# Mutating a minibinder against an Actinomyces 5' nucleotidase

The target is an NT5C-type 5' nucleotidase from Actinomyces, or possibly one domain of it.

Target sequence: MNPTILTTTFPQSLITPRGSGHAIIDIDLDGVCADYITAMRAICAKKFNIPEDSIPEPDTYNLADAKGWPIRDSKTFLQIHTKAVADHLYRKIPIFPGTKEAFNYLSDGGFHIRIATHRLISSGLHQIVVSDTAAWLEEHHLPYMSLCFVGPKDTLDANLHIEDSPSVASDLVRAHQQTVLMDRTYNRSITGVPRVHSWDELTRAIELHLNEARTASLT

Starting binder: SLSSSDRRVSLRAFAGEGPFDPLDPDEESVFEREVDNLSEALEVFNENWPVLEKLLFPSPANKAVIFKL

Here is the predicted structure of the unmutated complex.
């Protein structure tokens, strides 16, 4: 973890109002909170009648291009994904370890959590997408202040963004948004963005920077 | 006990060419409703989807549907 970026964020974010008087953390769903890869691995294993453990962690974000995955092209990926969403994928998707604890820590610390997701990017299956996403958040008891179905994420100015997508992280950095990349097998070639390997690592880094900022302000 | 105002839900939709601040209550939205809870907000979203779809999907890159708790 690069403490300098978190330290830079917090002198502004602890006091700076953004309409509510709170620091804002925008958090992505898929690949950050919701374990899309584990869900799709199980779906693919069943569809293609292969052992689940024969499907490796993906080396690319696009599963149609991922080495060792049974999806042969983008058309097939879309068919599998669409059927999965219709079968309530977004209601059933596993949660990453430490997510609830991290959300509670951030909420108790006075941060406003905004969920920022690209899940609703087309008109198809809109009711299932929105309803299942909301139900998932509620059933996991995640404290959030806003559920935002967005296009470009840099239209949502925040004190910190937590992402897994290389292209979204690049867009946010270009827009001068403080960004942390959650380490995933498909984003390991990305440099120049601070990286964490777990929710525990992220919250410990935030805690350290808050303590350092308080100590510095007392001098 | 928590304030009941923390539980009302604002459903706002945005479509346009420029940046917007969804935390600003005076920010111009193309659709807005305030309801008592998230379940009601989802019902409003679903009931008004034909209008929302028309506002959002042939529109420019900057679009959002925001449920603010």
């Amino acid at each position: 973890m690069n403490p300098t970026i978190l330290t830079t964020t917090f002198p502004q974010s602890l006091i700076t109002p953004r309409g509510s008087g709170h620091a804002i953390i925008d958090i992505d769903l898929d690949g950050v909170c919701a374990d899309y890869i584990t869900a799709m691995r199980a779906i693919c294993a069943k569809k293609f009648n292969i052992p689940e453990d024969s499907i490796p962690e993906p080396d690319t974000y696009n599963l149609a291009d991922a080495k060792g995955w049974p999806i042969r092209d983008s058309k097939t990926f879309l068919q599998i994904h669409t059927k999965a969403v219709a079968d309530h994928l977004y209601r059933k998707i596993p949660i990453f370890p430490g997510t609830k604890e991290a959300f509670n820590y951030l909420s108790d610390g006075g941060f406003h959590i905004r969920i920022a997701t690209h899940r609703l990017i087309s008109s198809g299956l809109h009711q299932i997408v929105v309803s299942d996403t909301a139900a998932w958040l509620e059933e996991h008891h995640l404290p959030y202040m806003s559920l935002c179905f967005v296009g470009p994420k840099d239209t949502l100015d925040a004190n910190l963004h937590i992402e897994d997508s290389p292209s979204v992280a690049s867009d946010l950095v270009r827009a001068h948004q403080q960004t942390v990349l959650m380490d995933r097998t498909y984003n390991r070639s990305i440099t120049g963005v601070p990286r964490v390997h777990s929710w525990d690592e992220l919250t410990r880094a935030i805690e350290l920077h808050l303590n350092e900022a308080r100590t510095a302000s007392l001098t | 006990s928590l304030s009941s105002s923390d539980r009302r839900v604002s459903l706002r939709a945005f479509a346009g060419e420029g940046p917007f601040d969804p935390l600003d209550p005076d920010e111009e939205s193309v659709f807005e409703r305030e309801v008592d809870n998230l379940s009601e907000a989802l019902e409003v979203f679903n009931e008004n989807w034909p209008v929302l779809e028309k506002l959002l999907f042939p529109s420019p890159a900057n679009k959002a549907v925001i449920f603010k708790l």

All structures and binding outcomes here are computed predictions, with no affinity measurements behind them.

## Step 1: F20Q, L42E, E53L

The binder's loop residue F20 rested on target T155. Along the binder's helix, L42 lay against target A134 and E53 hydrogen-bonded to target S123. With F20Q, L42E and E53L, the binder was predicted to hold the target far less firmly. No reliable pose emerged. Burying a carboxylate against alanine may have been costly, but the mutations were not separated.

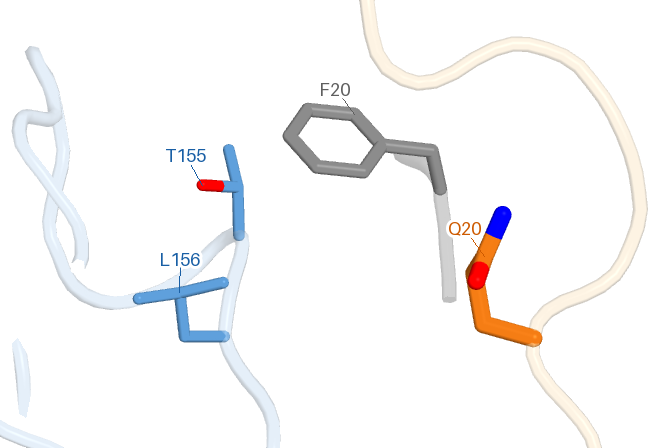
F20Q, with the variant laid onto the earlier pose, near target T155 and L156 (old side chain gray, new one orange, target residues blue). The close-ups each come from a single predicted structure, whose polar contacts are dashed; some don't hold up in repeat predictions, and the text doesn't count them.

## Step 2: E53K, K63L, F67T

Besides replacing E53, this step altered binder K63, whose backbone bonded to target G151, and F67, a strand residue nestled against target V130, L147 and F149. The modelled interaction lost a great deal of strength against the running best, still the starting design. The binder could not be placed with confidence. Threonine would cover little of that hydrophobic patch, which may have contributed.

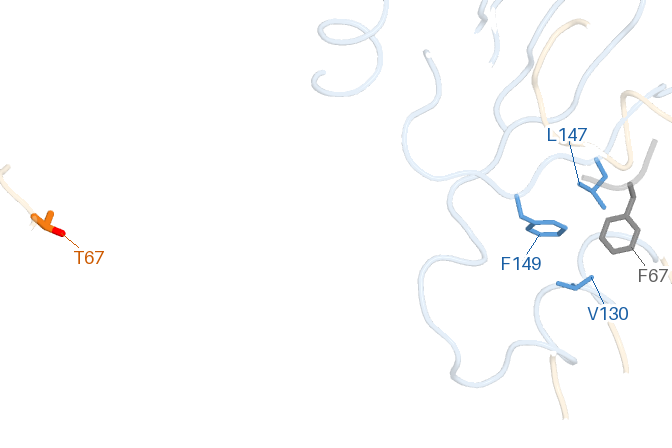
F67T, superimposed on the earlier pose, with target V130, L147 and F149.

## Step 3: F20M, F45N, I66V

Binder F20 met target T155, helical F45 sat among target L120, H126 and V130, and strand residue I66 lay on target C148. The variant's predicted binding was judged much worse than that of the running best. Its pose was uncertain. Trading a large aromatic ring for a small polar amide at 45 seemed the likeliest liability, though it was not isolated.

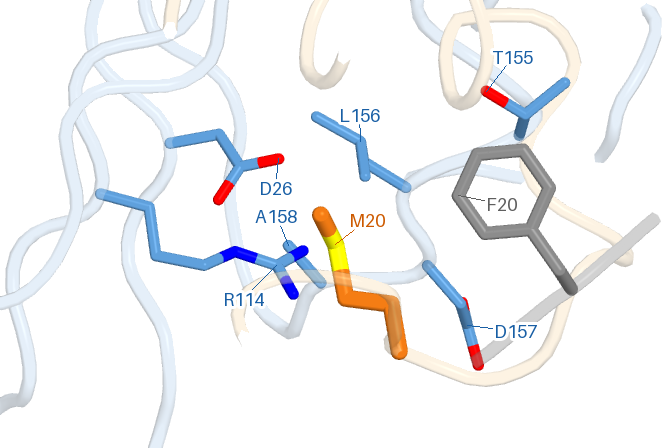
F20M, overlaid on the earlier pose, with nearby target residues including R114, T155 and L156.

## Step 4: F20Y, E53L, K63R

These mutations replaced the binder residues that met target T155, S123 and G151, respectively. In the model, the variant looked like a far worse binder than the running best. Y20 made a backbone hydrogen bond to T155, and R63 reached target I121 while keeping the G151 bond, but L53 had no lasting contact. The new interactions evidently did not offset whatever was lost.

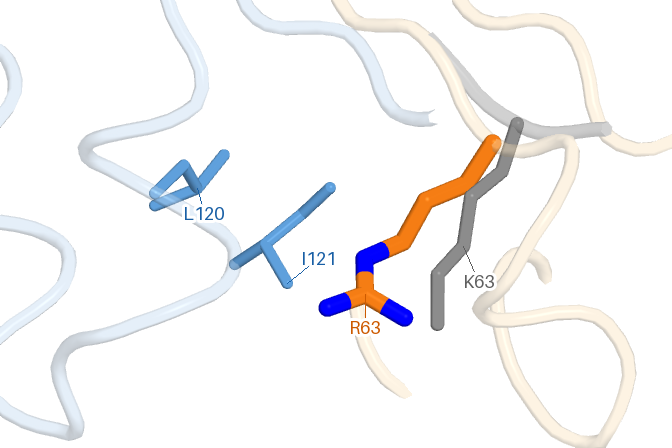
K63R beside target L120 and I121.

## Step 5: A64T

Binder A64, in the strand that pairs with the target, sat against target V150. All told, the A64T variant was predicted to bind more weakly. T64 only grazed target F149, V150 and G151, and binder L23 lost its contact with target I24. The branched side chain may have seated less well in these surroundings.

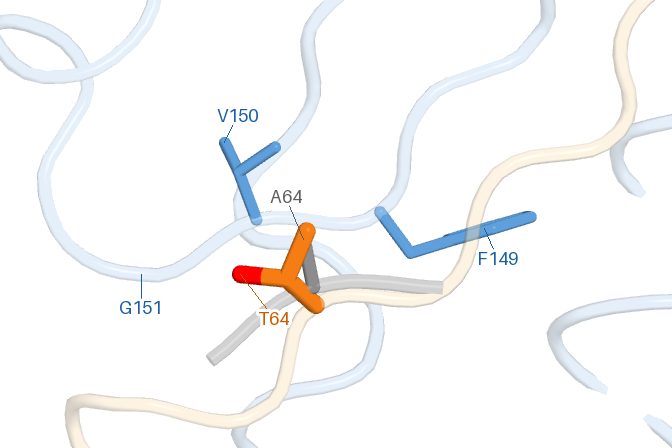
A64T with target F149, V150 and G151.

## Step 6: F45N, A61F, I66M

Binder F45 and I66 covered the target's V130 patch and C148, respectively, while loop residue A61 just brushed target P152. Relative to the running best, the mutations seemed to strongly disfavor complex formation in the model. No dependable pose was found. F45N was shared with step 3, which added to the suspicion against it without settling the matter.

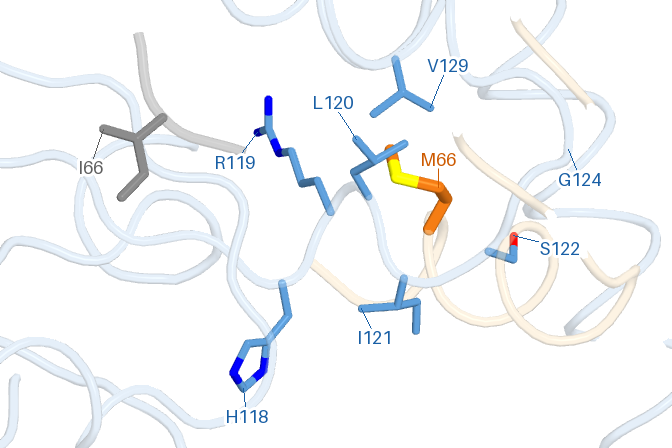
I66M, laid onto the earlier pose, with target residues including L120, I121 and V129.

## Step 7: L42N, E53Q, F57Y

All three lay on the binder's helix: L42 against target A134, E53 at target S123, and F57 against target I121 and S122. With these mutations, the binder was expected to hold the target much less firmly. The model gave no convincing placement. As in step 1, a polar group at 42 may have suited the nonpolar contact poorly.

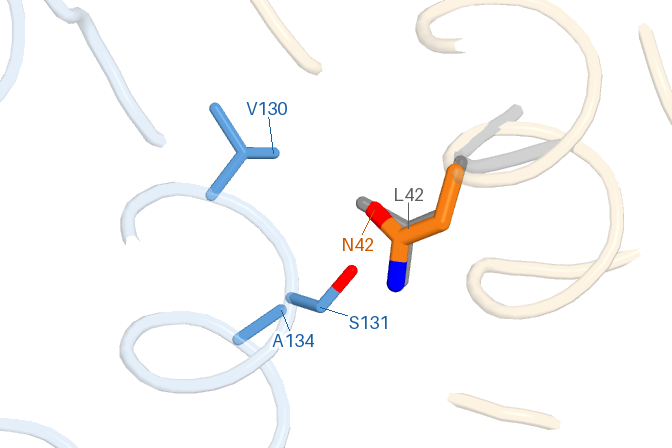
L42N near target V130, S131 and A134.

## Step 8: A61S, K63A, A64T

Where the binder's loop entered its last strand, A61 brushed target P152, K63 bonded through its backbone to target G151, and A64 lay on target V150. The predicted interaction gained strength over the running best, and all three mutations were carried forward.

A63 kept the G151 bond, which needs no particular side chain, while S61 and T64 touched the target only lightly. Binder L23 gained contact with target H112, and I66 with target S146, but the F20 packing on T155 and the E53 bond to S123 disappeared. Since A64T alone had been unfavorable, the gain presumably came from its companions or from the combination.

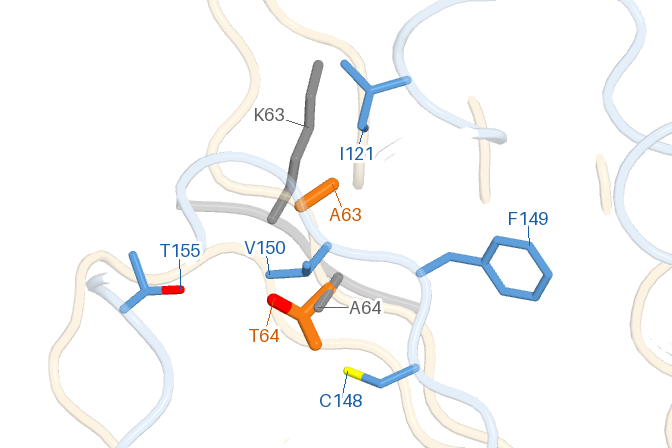
K63A and A64T with target I121, C148, F149, V150 and T155.

## Step 9: E53K

In the new running best, binder E53 had no persistent target contact. The E53K variant's computed binding was judged better, and it became the running best. K53 merely skimmed target H126. Elsewhere, binder F20 settled onto target T155 and L156, and F45 shifted from target H126 to Q127. With no salt bridge evident, the benefit may have come indirectly, through overall charge or a small repositioning.

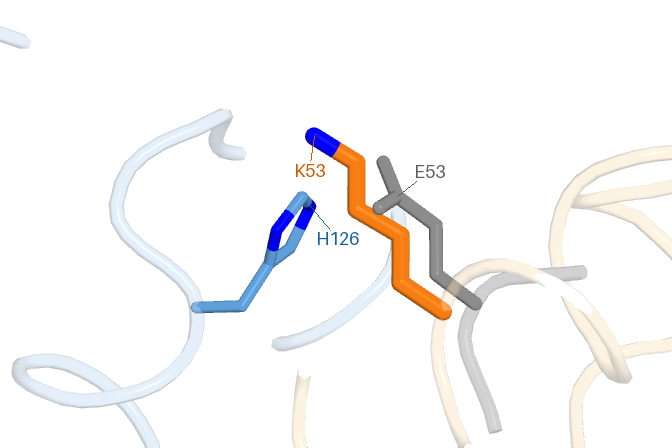
E53K near target H126.

## Step 10: F67L

Binder F67 lay against target V130, L147 and F149, with a backbone hydrogen bond to L147. The F67L variant looked like a much worse binder in the prediction. Leucine kept that bond and the L147 and F149 contacts but fell short of V130, and binder N46 lost its hydrogen bonds to target Q127 and S131. The site apparently needed the ring's reach as well as its hydrophobicity, consistent with step 2.

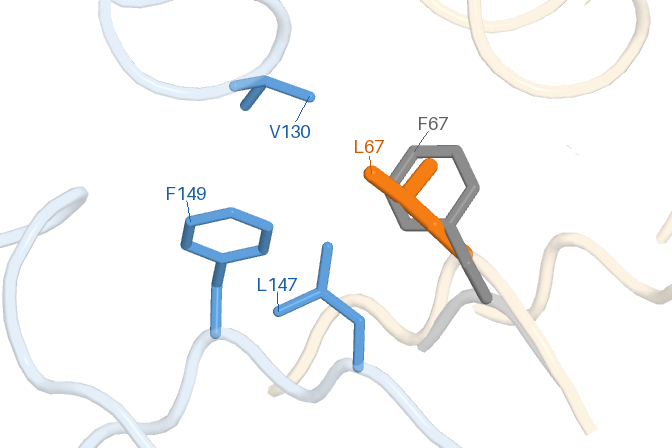
F67L against target V130, L147 and F149.

## Step 11: P22L, F45Y, A63R

Binder P22 rested on target L156, F45 rested on target Q127 and V130, and A63 now only grazed the target around G151. All told, the variant was predicted to bind far more weakly. L22 kept the L156 contact, Y45 hydrogen-bonded to target H126, and R63 bonded to the backbones of target I121 and G151. However, binder N46 again lost its bonds to Q127 and S131, so the new bonds may have come at the expense of the helix's fit.

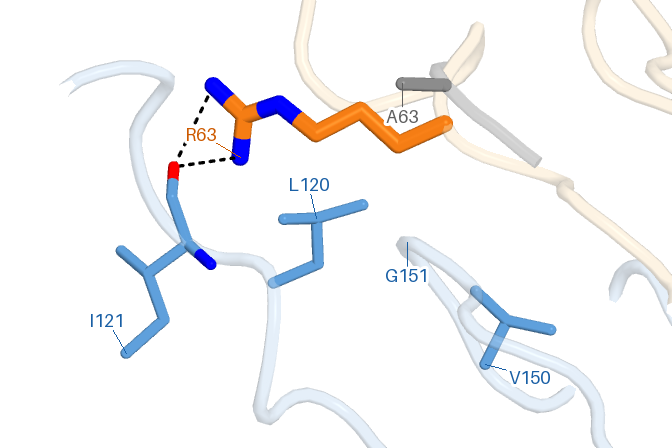
A63R with target L120, I121, V150 and G151.

## Step 12: S61A, A63K, T64A

This step reversed step 8 while keeping K53, replacing three binder residues that lightly touched the target around V150 and G151. Relative to the running best, the reversal was predicted to strongly disfavor complex formation. K63 bonded to the G151 backbone, but binder N46 lost its bond to target S131, and F67 its packing on target L147. The three residues seemed to matter as a group, perhaps by positioning the strand.

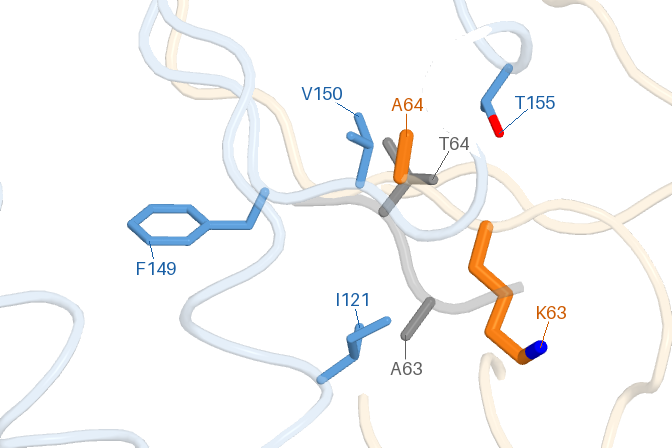
A63K and T64A with target I121, F149, V150 and T155.

## Step 13: A13V, K54P, F67L

Neither A13, in the binder's first strand, nor helical K54 had a stable target contact, whereas F67 filled the patch at target V130, L147 and F149. With these mutations, the modelled binder held the target far less firmly. V13 and P54 made no lasting contacts, and L67 only brushed target M145 and S146. F67L had already been costly alone, and proline may also have distorted the helix.

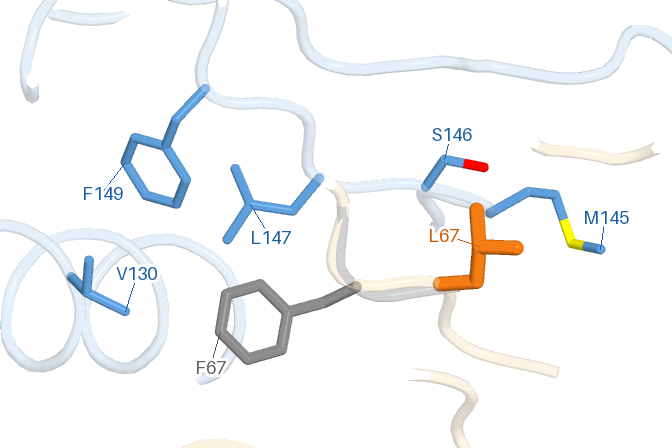
F67L with target V130, M145, S146, L147 and F149.

## Step 14: F20Y, F45Y, K53L

Binder F20 lay on target T155 and L156, F45 lay on target Q127 and V130, and K53 skimmed target H126. The computed interaction lost much of its strength against the running best. Y20 retained only its packing on T155, Y45 only that on V130, and L53 had no consistent contact. The added hydroxyls may have fitted poorly, though losing the lysine could also have contributed.

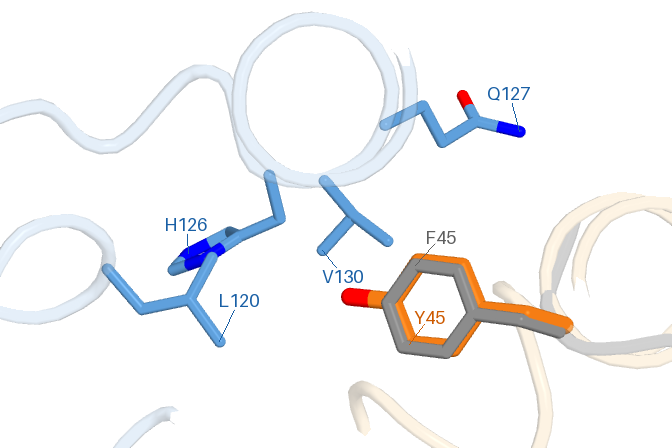
F45Y among target L120, H126, Q127 and V130.

## Step 15: A13V

Binder A13 made no sustained contact with the target. The A13V variant's predicted binding was judged far worse. V13 made none either, while binder F57 lost target H126 and V65 gained target F149. These contacts hardly explained so large an effect; valine may have disturbed the binder's own packing.

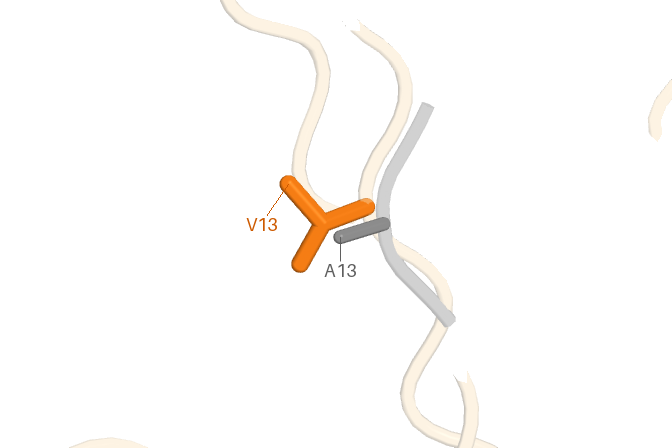
A13V, with no target residue close enough to draw.

## The resulting design

The overall best came from step 9 and carried E53K, A61S, K63A and A64T. It was predicted to bind better than the start, with a confidently modelled interface.

Final binder: SLSSSDRRVSLRAFAGEGPFDPLDPDEESVFEREVDNLSEALEVFNENWPVLKKLLFPSPSNATVIFKL

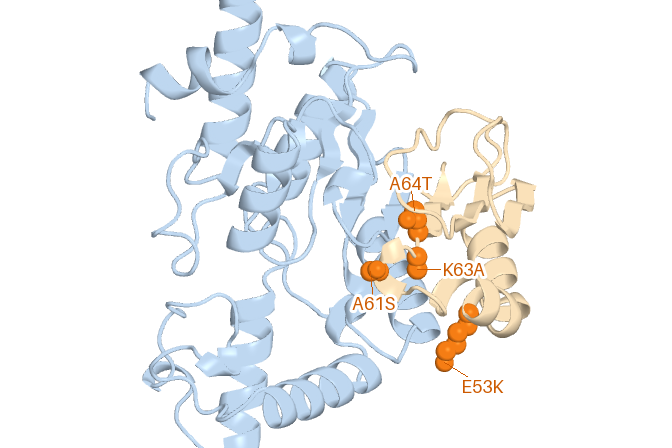
The final complex, with the target pale blue, the binder pale orange and the side chains that differ from the start as orange spheres.

## What this target wants

The predictions favored a binder strand paired with the target's, through backbone bonds from V65, F67 and L69 to target F149, L147 and M145. The clearest side-chain preference was phenylalanine at 67, reaching target V130.

On the binder's helix, the favored design placed L38, L42, F45, W49 and F57 against target E138, A134, V130, Q127 and H126, with N46 hydrogen-bonding to target Q127 and S131. Binder F20 and P22 covered target T155 and L156. At the margins, the predictions favored S61, A63 and T64 together, and lysine at 53 in that setting.

They argued against a smaller side chain at 67, valine at 13, and T64 without its companions. Polar replacements at 20, 42 and 45 and arginine at 63 also fared poorly, though only in combinations. Extra hydrogen bonds did not ensure better predicted binding, and several poorer variants had lost those made by N46.